# Side-chain substitutions in a minibinder against a Prasinovirus protein

The target was an Asl1-like glycosyl hydrolase catalytic domain-containing protein from an unclassified Prasinovirus. Its site combined a loop-rich region of tryptophans and charged residues with a more hydrophobic helical surface.

Target sequence, possibly one domain of the protein: MKKGLVYGNDGTASTKVAAVNAAWHYNWNTTLPAGISVPYVPQIWGLKTLPMIQTNGLNSDVAGYDHVLLGYNEPDGAKQSNITVADAIAYWPTLEATGRRLGSPATAGNPTAANSWLSQFMALAKTNNYRVDFICVHWYAPPNAKSFLAEIDAIYAMYQLPIWITEFSPADWNATATTPAKFTSQDAINFMNTVIPALNSRDYVERYTWKTRTTEDVNLGFAALFNDDGSLTAVGETYAGL

Starting binder, 73 residues: GPPDPDKEENLQKQLNAPEVQFTKNLEKAVKTGDVAKVFEDFIKAQGPKGKKQLKNMLPIVLKYLKDLKGIDL

Predicted complex (target, then binder):
């Protein structure tokens, strides 16, 4: 199964992973939380967290861990891992040394844009004969299923590697505290019911995980999987059933 | 887009990890001349596993300090 869950709060992770019937999970970190039986995927968030490779012995197989390693989180974002392409390349051999399948850095920006951070990184990886085994994608936009699937197909066409969609959700980035999001939970459900079966049918899409925030989040709240008490929203029930 | 509390919470846990703190403390200690104390404090804080943990992470830490901070230990 391709469906996963990403989360930040380890204390609620086991209940949430089970509630949505996720087949894998990650948390931007290298440490597996207790009580989760499906495979954990470790990540090297950025250059400052490189020493975390040894925290759980990522140079060897680890019980409960999938044999993969996700690359840097949004290195093109100044408020994210914030890594130049040159520095990202300089440290890529440290990730290669784990022997794990390597997911590309997942960029905040469009990976198919001209001179994108990812296109520059992948060109230099090729020049240095460095291994990248799959492309990691983050996507946030209005809930347009055709546009979403076209963007995923275009990323595959450009990079010719398997794809993991490690964060995605419908979003209204124009919403504010005084101007509510213009989409509803039903819009998120309709989007999800269209795109998840389509992702499951694409052989080059290996894994995906919806990105959830609280129901009160101004930009993504309409697409939240969980209520504040941890119970599933209608969107969460839809995700669990797919 | 606006900050994600879940991502921020997880990042703070990672930045407080002993390995990350060791790297930060070692960078600072190069200026003070008390590098040995940073090693000793890490081993003491981590207990029986501390020497092995230090041995395993040190190549990564030293490469980071040399290449990105200009510190050659």
């Amino acid at each position: 199964m391709k469906k996963g869950l990403v989360y930040g709060n380890d204390g609620t992770a086991s209940t949430k992973v089970a509630a949505v019937n996720a087949a894998w999970h990650y948390n931007w970190n290298t440490t597996l939380p207790a009580g989760i039986s499906v495979p954990y995927v470790p990540q090297i968030w950025g250059l400052k967290t490189l020493p975390m490779i040894q925290t759980n012995g990522l140079n060897s197989d680890v019980a409960g861990y999938d044999h993969v390693l996700l690359g840097y989180n949004e290195p093109d974002g100044a408020k994210q891992s914030n890594i130049t392409v040159a520095d990202a390349i300089a440290y890529w051999p440290t990730l290669e040394a784990t022997g794990r399948r390597l997911g590309s850095p997942a960029t905040a920006g469009n990976p198919t844009a001209a001179n994108s951070w990812l296109s520059q990184f992948m060109a230099l990886a090729k020049t240095n004969n460095y291994r990248v085994d799959f492309i990691c994608v983050h996507w946030y936009a209005p809930p347009n299923a055709k546009s979403f699937l076209a963007e995923i197909d275009a990323i595959y066409a450009m990079y010719q590697l398997p794809i993991w969609i490690t964060e995605f959700s419908p979003a209204d980035w124009n919403a504010t505290a005084t101007t509510p999001a213009k989409f509803t939970s039903q819009d998120a459900i309709n989007f999800m019911n269209t795109v998840i079966p389509a992702l499951n049918s694409r052989d080059y899409v290996e894994r995906y995980t919806w990105k959830t925030r609280t129901t009160e989040d101004v930009n993504l709240g309409f697409a939240a999987l969980f209520n504040d008490d941890g119970s599933l929203t209608a969107v969460g029930e839809t995700y669990a059933g797919l | 887009g606006p900050p994600d509390p879940d991502k921020e919470e997880n990042l703070q846990k990672q930045l407080n990890a002993p390995e990350v703190q060791f790297t930060k403390n070692l960078e600072k200690a190069v200026k003070t001349g008390d590098v040995a104390k940073v090693f000793e404090d890490f081993i003491k804080a981590q207990g029986p596993k501390g020497k092995k943990q230090l041995k395993n992470m040190l190549p990564i830490v030293l490469k980071y300090l040399k290449d990105l901070k200009g510190i050659d230990l």

The binder's N-terminal loop and helix 1 lay mainly against the target's loops, while helices 2 and 4 covered the helical surface. Nothing was measured in a laboratory: structures and outcomes alike were computed. Each mutant was made from the running best, initially the starting binder, and compared with it.

1. Q14R replaced a helix 1 glutamine that hydrogen-bonded to the backbone of target W28 and rested against target N29 and T49. Predicted binding was greatly impaired. The mutant could not be placed reliably on the target, perhaps because the longer, charged arginine did not fit where a neutral amide had met the backbone.

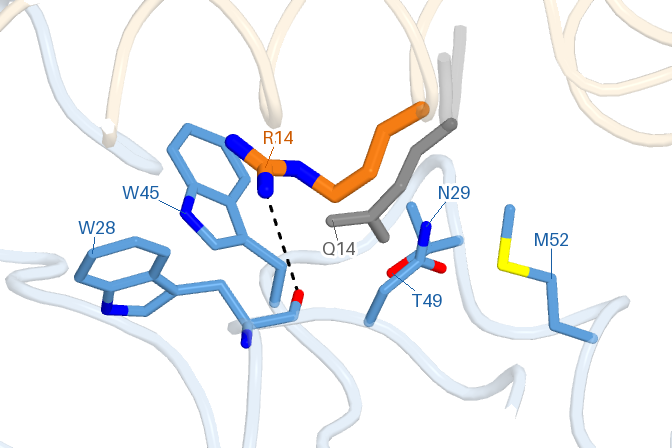
Q14R, with the old side chain gray, the new one orange, and target residues including W28, N29 and T49 blue. In every panel, a dashed line is a polar contact in that particular model; a bond that most other predictions lack is treated as absent in the text.

2. D4V changed an aspartate in the N-terminal loop that formed salt bridges with target K211 and R213. So edited, the binder was expected to bind far less strongly. No dependable arrangement of the complex emerged. Valine cannot pair with basic side chains, which suggested that the bridges had anchored the loop.

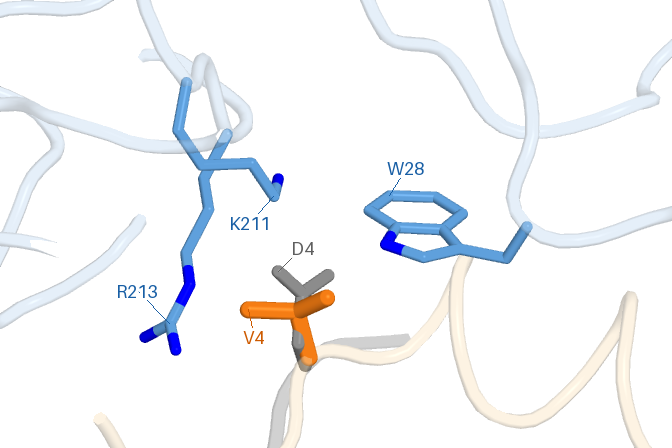
D4V beside target W28, K211 and R213.

3. K7F/E19W/M57N altered helices 1, 2 and 4. Binder K7 had formed salt bridges with target E74 and E167 while touching W28 and K211; binder E19 had met target P51 and T55, and binder M57 target Q54. The prediction was a large setback, with no trustworthy placement. Losing the lysine's charge was a plausible cause, but the three effects could not be separated.

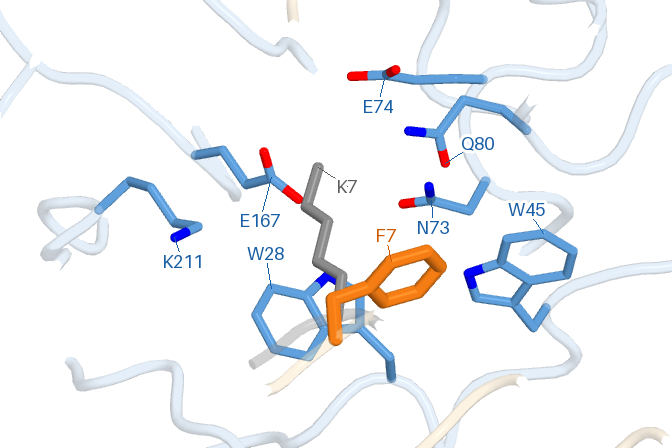
K7F among target W28, E74, E167 and K211.

4. N10S shortened a helix 1 residue that hydrogen-bonded to the backbone of target N27 and lay against target W28. Predicted binding was greatly improved, and this mutant became the running best. Serine kept both contacts, while binder D6 gained a salt bridge to target K211 and binder E9 reached target N9. The smaller side chain probably let the helix settle more favorably without giving up its hydrogen bond.

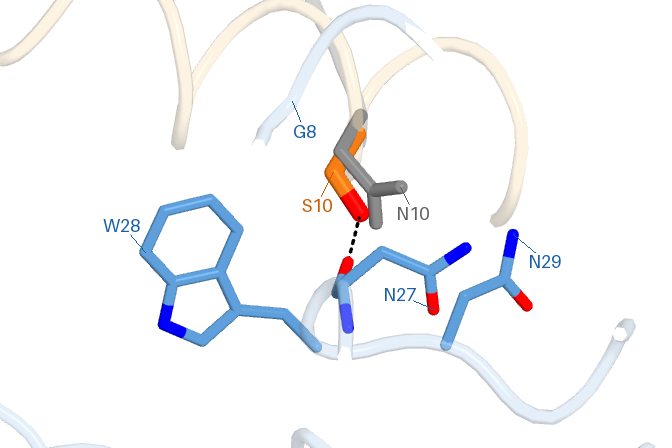
N10S with target G8, N27, W28 and N29.

5. D6Q/E19R/K63G replaced three charged residues. Binder D6 in helix 1 had paired with target K211 and touched G8 and W28, binder E19 had met target P51 and T55, and binder K63 in helix 4 had leaned on target Y91. The mutant was predicted to bind much less strongly. Binder Q6 traded the salt bridge for a hydrogen bond, R19 kept its partners, and G63 retained only a backbone hydrogen bond. Weaker charge pairing and glycine's poor helix propensity may both have contributed.

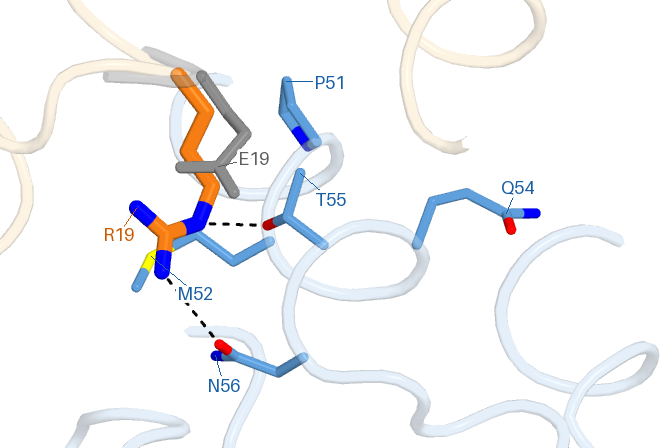
E19R near target P51, M52, Q54 and T55.

6. L11I/L15K/E19Q changed two helix 1 leucines, L11 against target W45 and L15 without a steady partner, along with the glutamate beside target P51 and T55. The computed result was a major setback. Binder I11 and Q19 kept the same partners and K15 found none, so the contacts did not explain the loss.

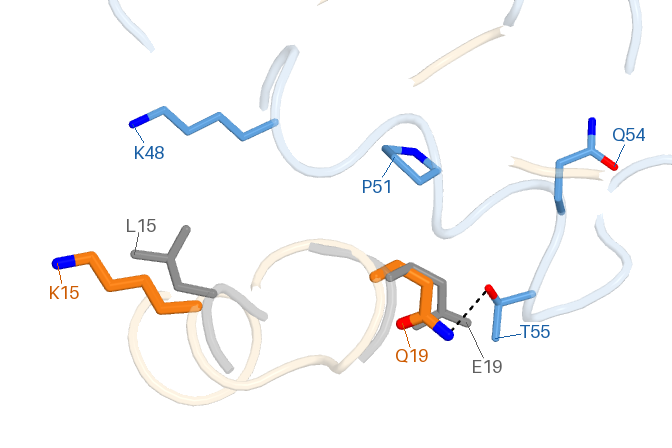
E19Q and L15K with target K48, P51, Q54 and T55.

7. D4N put an amide of similar size in place of the carboxylate bridging target K211 and R213. Modelled binding was impaired. Asparagine made only a hydrogen bond to K211, although the backbone of binder P3 now bonded to target R213. Set beside D4V, this suggested that polarity preserved part of the interaction, while the full benefit needed the charge.

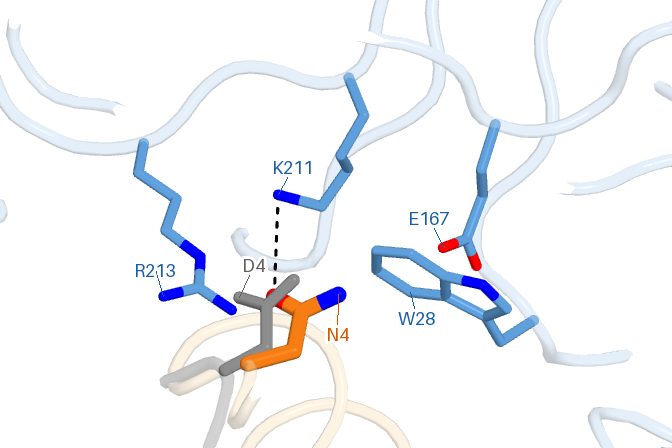
D4N with target W28, E167, K211 and R213.

8. D4V/K7Q/D67E replaced the aspartate paired with target K211 and R213, the lysine paired with target E74 and E167, and a helix 4 aspartate that grazed target Y91. Far weaker binding was predicted, and the binder's position became uncertain. D4V had done as much alone, so little could be learned about its companions.

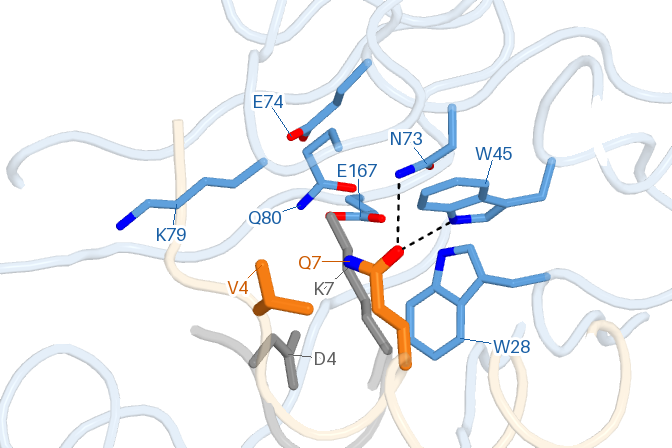
K7Q and D4V with target W28, N73, E74 and E167.

9. P3T/E9Y/M57Y changed a loop proline that brushed target R213, a helix 1 glutamate against target G8 and N9, and the methionine against target Q54. In the prediction, this was a large setback. Both tyrosines kept the old partners, and binder T3 hydrogen-bonded to target Q80 and R213. However, binder P2 lost target N219 and binder I60 lost target P51. The substitutions may have shifted the fit, though the mixed gains and losses gave no clear cause.

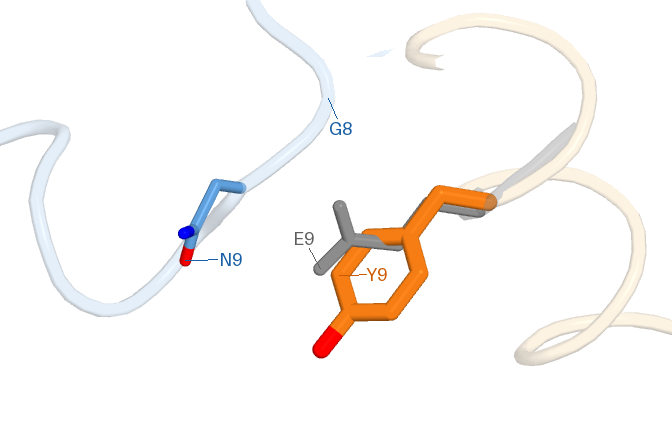
E9Y beside target G8 and N9.

10. K63L replaced the helix 4 lysine that lay against target Y91 and hydrogen-bonded to it through its own backbone. Binding was predicted to be impaired. Leucine kept both interactions, and binder I60 gained contact with target Q54. Nothing in these contacts accounted for the decline; lysine's charge or flexibility may have suited the position better.

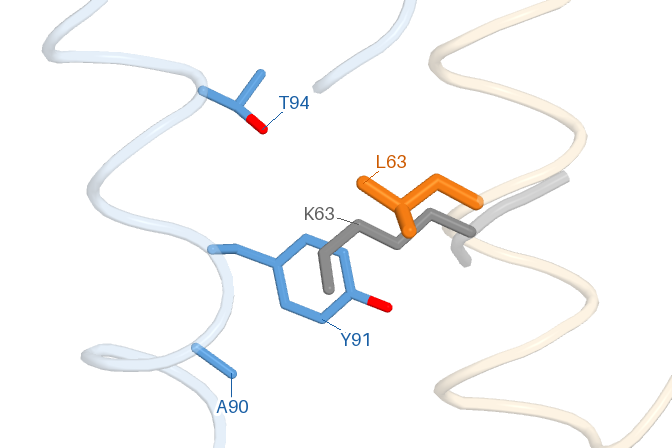
K63L near target A90, Y91 and T94.

11. L11Y exchanged the helix 1 leucine on target W45 for an aromatic residue. The mutant was expected to bind about as strongly, and the substitution was not carried forward from this comparison. Tyrosine still lay against W45, while binder E9 lost contact with target N9. The tryptophan's broad face apparently accepted either side chain.

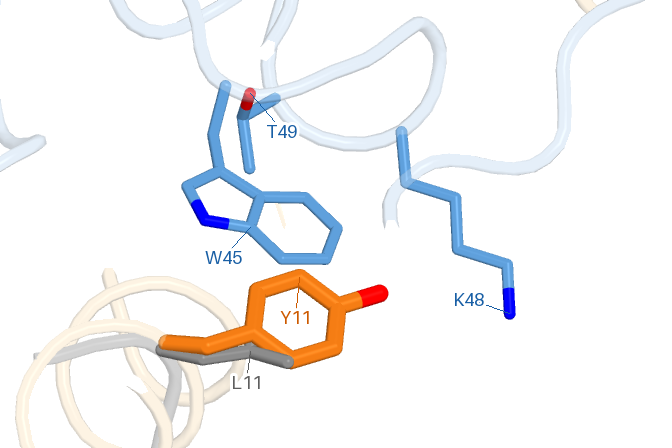
L11Y with target W45, K48 and T49.

12. Q14E introduced a charge where glutamine had bonded to the backbone of target W28 and touched target N29, T49 and M52. The modelled outcome was a severe setback. Glutamate bonded to target T30 instead, and binder K13 lost its salt bridge with target D10. A carboxylate cannot donate a hydrogen bond as an amide does, which probably cost it the link to W28.

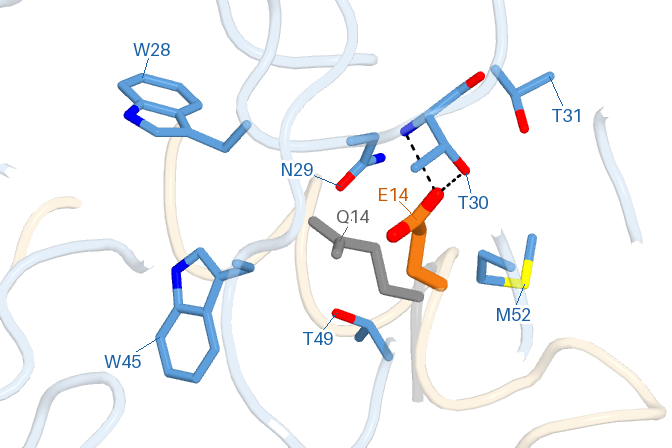
Q14E among target W28, N29, T30 and M52.

13. Y64I replaced a helix 4 tyrosine resting on target L47 and K48. Predicted binding was essentially preserved, and the running best stayed unchanged. Isoleucine instead met target L50, P51 and Y91, so one patch of hydrophobic packing seemed to compensate for another.

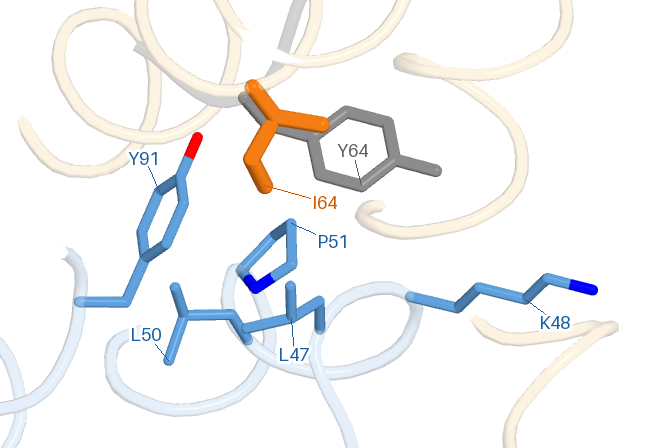
Y64I with target L47, K48, L50, P51 and Y91.

14. D4L placed leucine at the loop position that paired with target K211 and R213. With this substitution, the binder was predicted to bind far less strongly. As with valine, no reliable bound structure was obtained. Leucine branches at the same carbon as aspartate, so lost charge and polarity were likelier causes than shape.

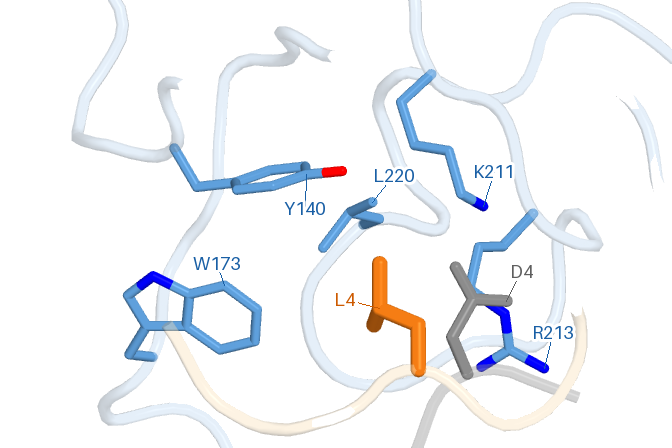
D4L near target W173, K211 and R213.

15. D4I/E9L/L68I changed that same bridging aspartate, the glutamate beside target G8 and N9, and a helix 4 leucine against target L47 and Y91. The computed outcome was a large setback, and the new contacts could not be established. D4I was the natural suspect, given valine and leucine at that position, but it was not tested alone.

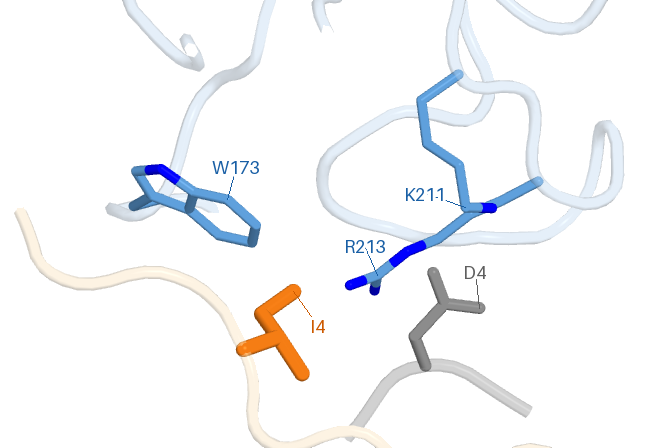
D4I, laid onto the earlier design's pose, with target W173, K211 and R213.

16. D6M/K7H/L11T altered three helix 1 residues: the aspartate paired with target K211, the lysine paired with target E74 and E167, and the leucine on target W45. Modelled binding was severely impaired. Binder M6 spread over target Y7, G8, W28 and T212, binder H7 hydrogen-bonded to target W45 and N73, and binder T11 stayed on W45. The salt bridges from binder positions 6, 7 and 13 disappeared, and the new neutral contacts probably could not replace them.

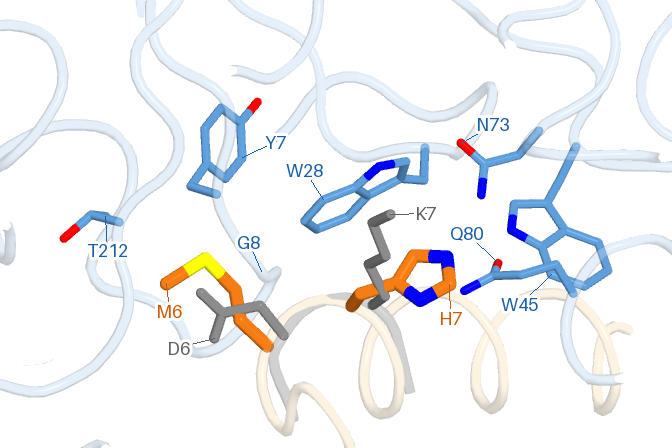
K7H and D6M among target Y7, G8, W28, W45, N73 and T212.

17. P3T/L11Y/L68K replaced the loop proline that brushed target R213, the helix 1 leucine on target W45, and the helix 4 leucine on target L47 and Y91. The prediction was a large improvement, and all three substitutions joined N10S in the running best. Binder T3 lightly touched target K79, binder Y11 remained on W45, and binder K68 formed a salt bridge with target D87. Along helix 4, binder N56, M57 and I60 gained contacts with target Q54, P51 and Y91, respectively, although binder P2 and M57 gave up others. Since L11Y alone had been neutral, the new bridge was an attractive explanation, but neither L68K nor P3T was isolated.

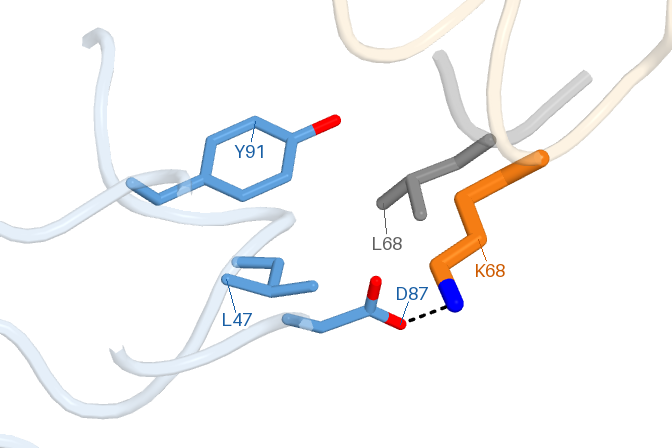
L68K beside target L47, D87 and Y91.

18. Q14T shortened the helix 1 residue that bonded to the backbone of target W28 and touched target N29 and M52. The mutant was expected to bind less strongly, so glutamine was retained. Threonine contacted only target T49 and was probably too short to reach the W28 backbone.

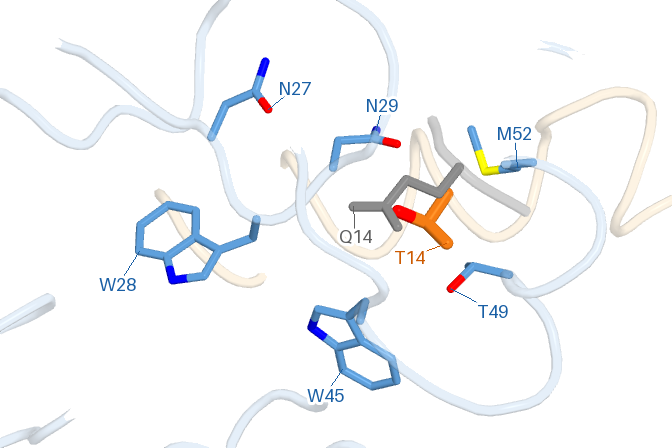
Q14T with target W28, N29, T49 and M52.

The best design overall was mutant 17, which carried P3T/N10S/L11Y/L68K and was predicted, with a confidently modelled interface, to bind far better than the starting binder.

Final sequence: GPTDPDKEESYQKQLNAPEVQFTKNLEKAVKTGDVAKVFEDFIKAQGPKGKKQLKNMLPIVLKYLKDKKGIDL

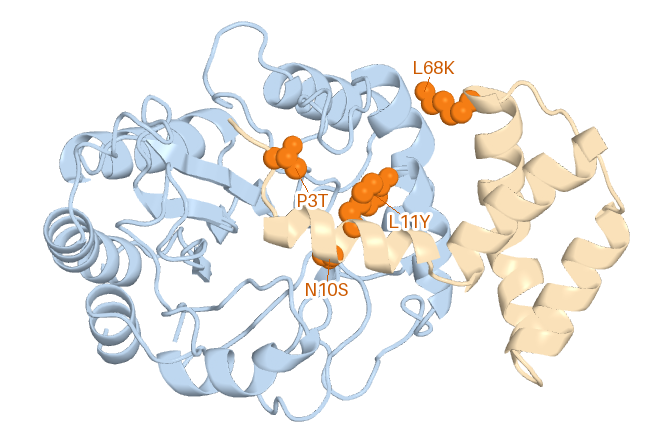
The whole final complex, with the target pale blue, the binder pale orange, and side chains that differ from the start as orange spheres.

Against this target, the predictions favored matched charges and well-fitted polar residues opposite the loops. The clearest preferences were aspartate at binder position 4 for target K211 and R213, a small serine at position 10 for target N27 and W28, and glutamine at position 14 for the W28 backbone. Combined substitutions also supported, less directly, keeping binder D6 opposite target K211 and binder K7 opposite target E74 and E167.

Packing positions allowed some choice: leucine or tyrosine at binder position 11 on target W45, and tyrosine or isoleucine at 64 on the helical surface. There the predictions also favored lysine at 63 beside target Y91 and, tentatively, lysine at 68 facing target D87. They argued against neutral or, especially, hydrophobic residues at position 4, charged or shorter residues at 14, and combinations that gave up existing salt bridges for extra packing.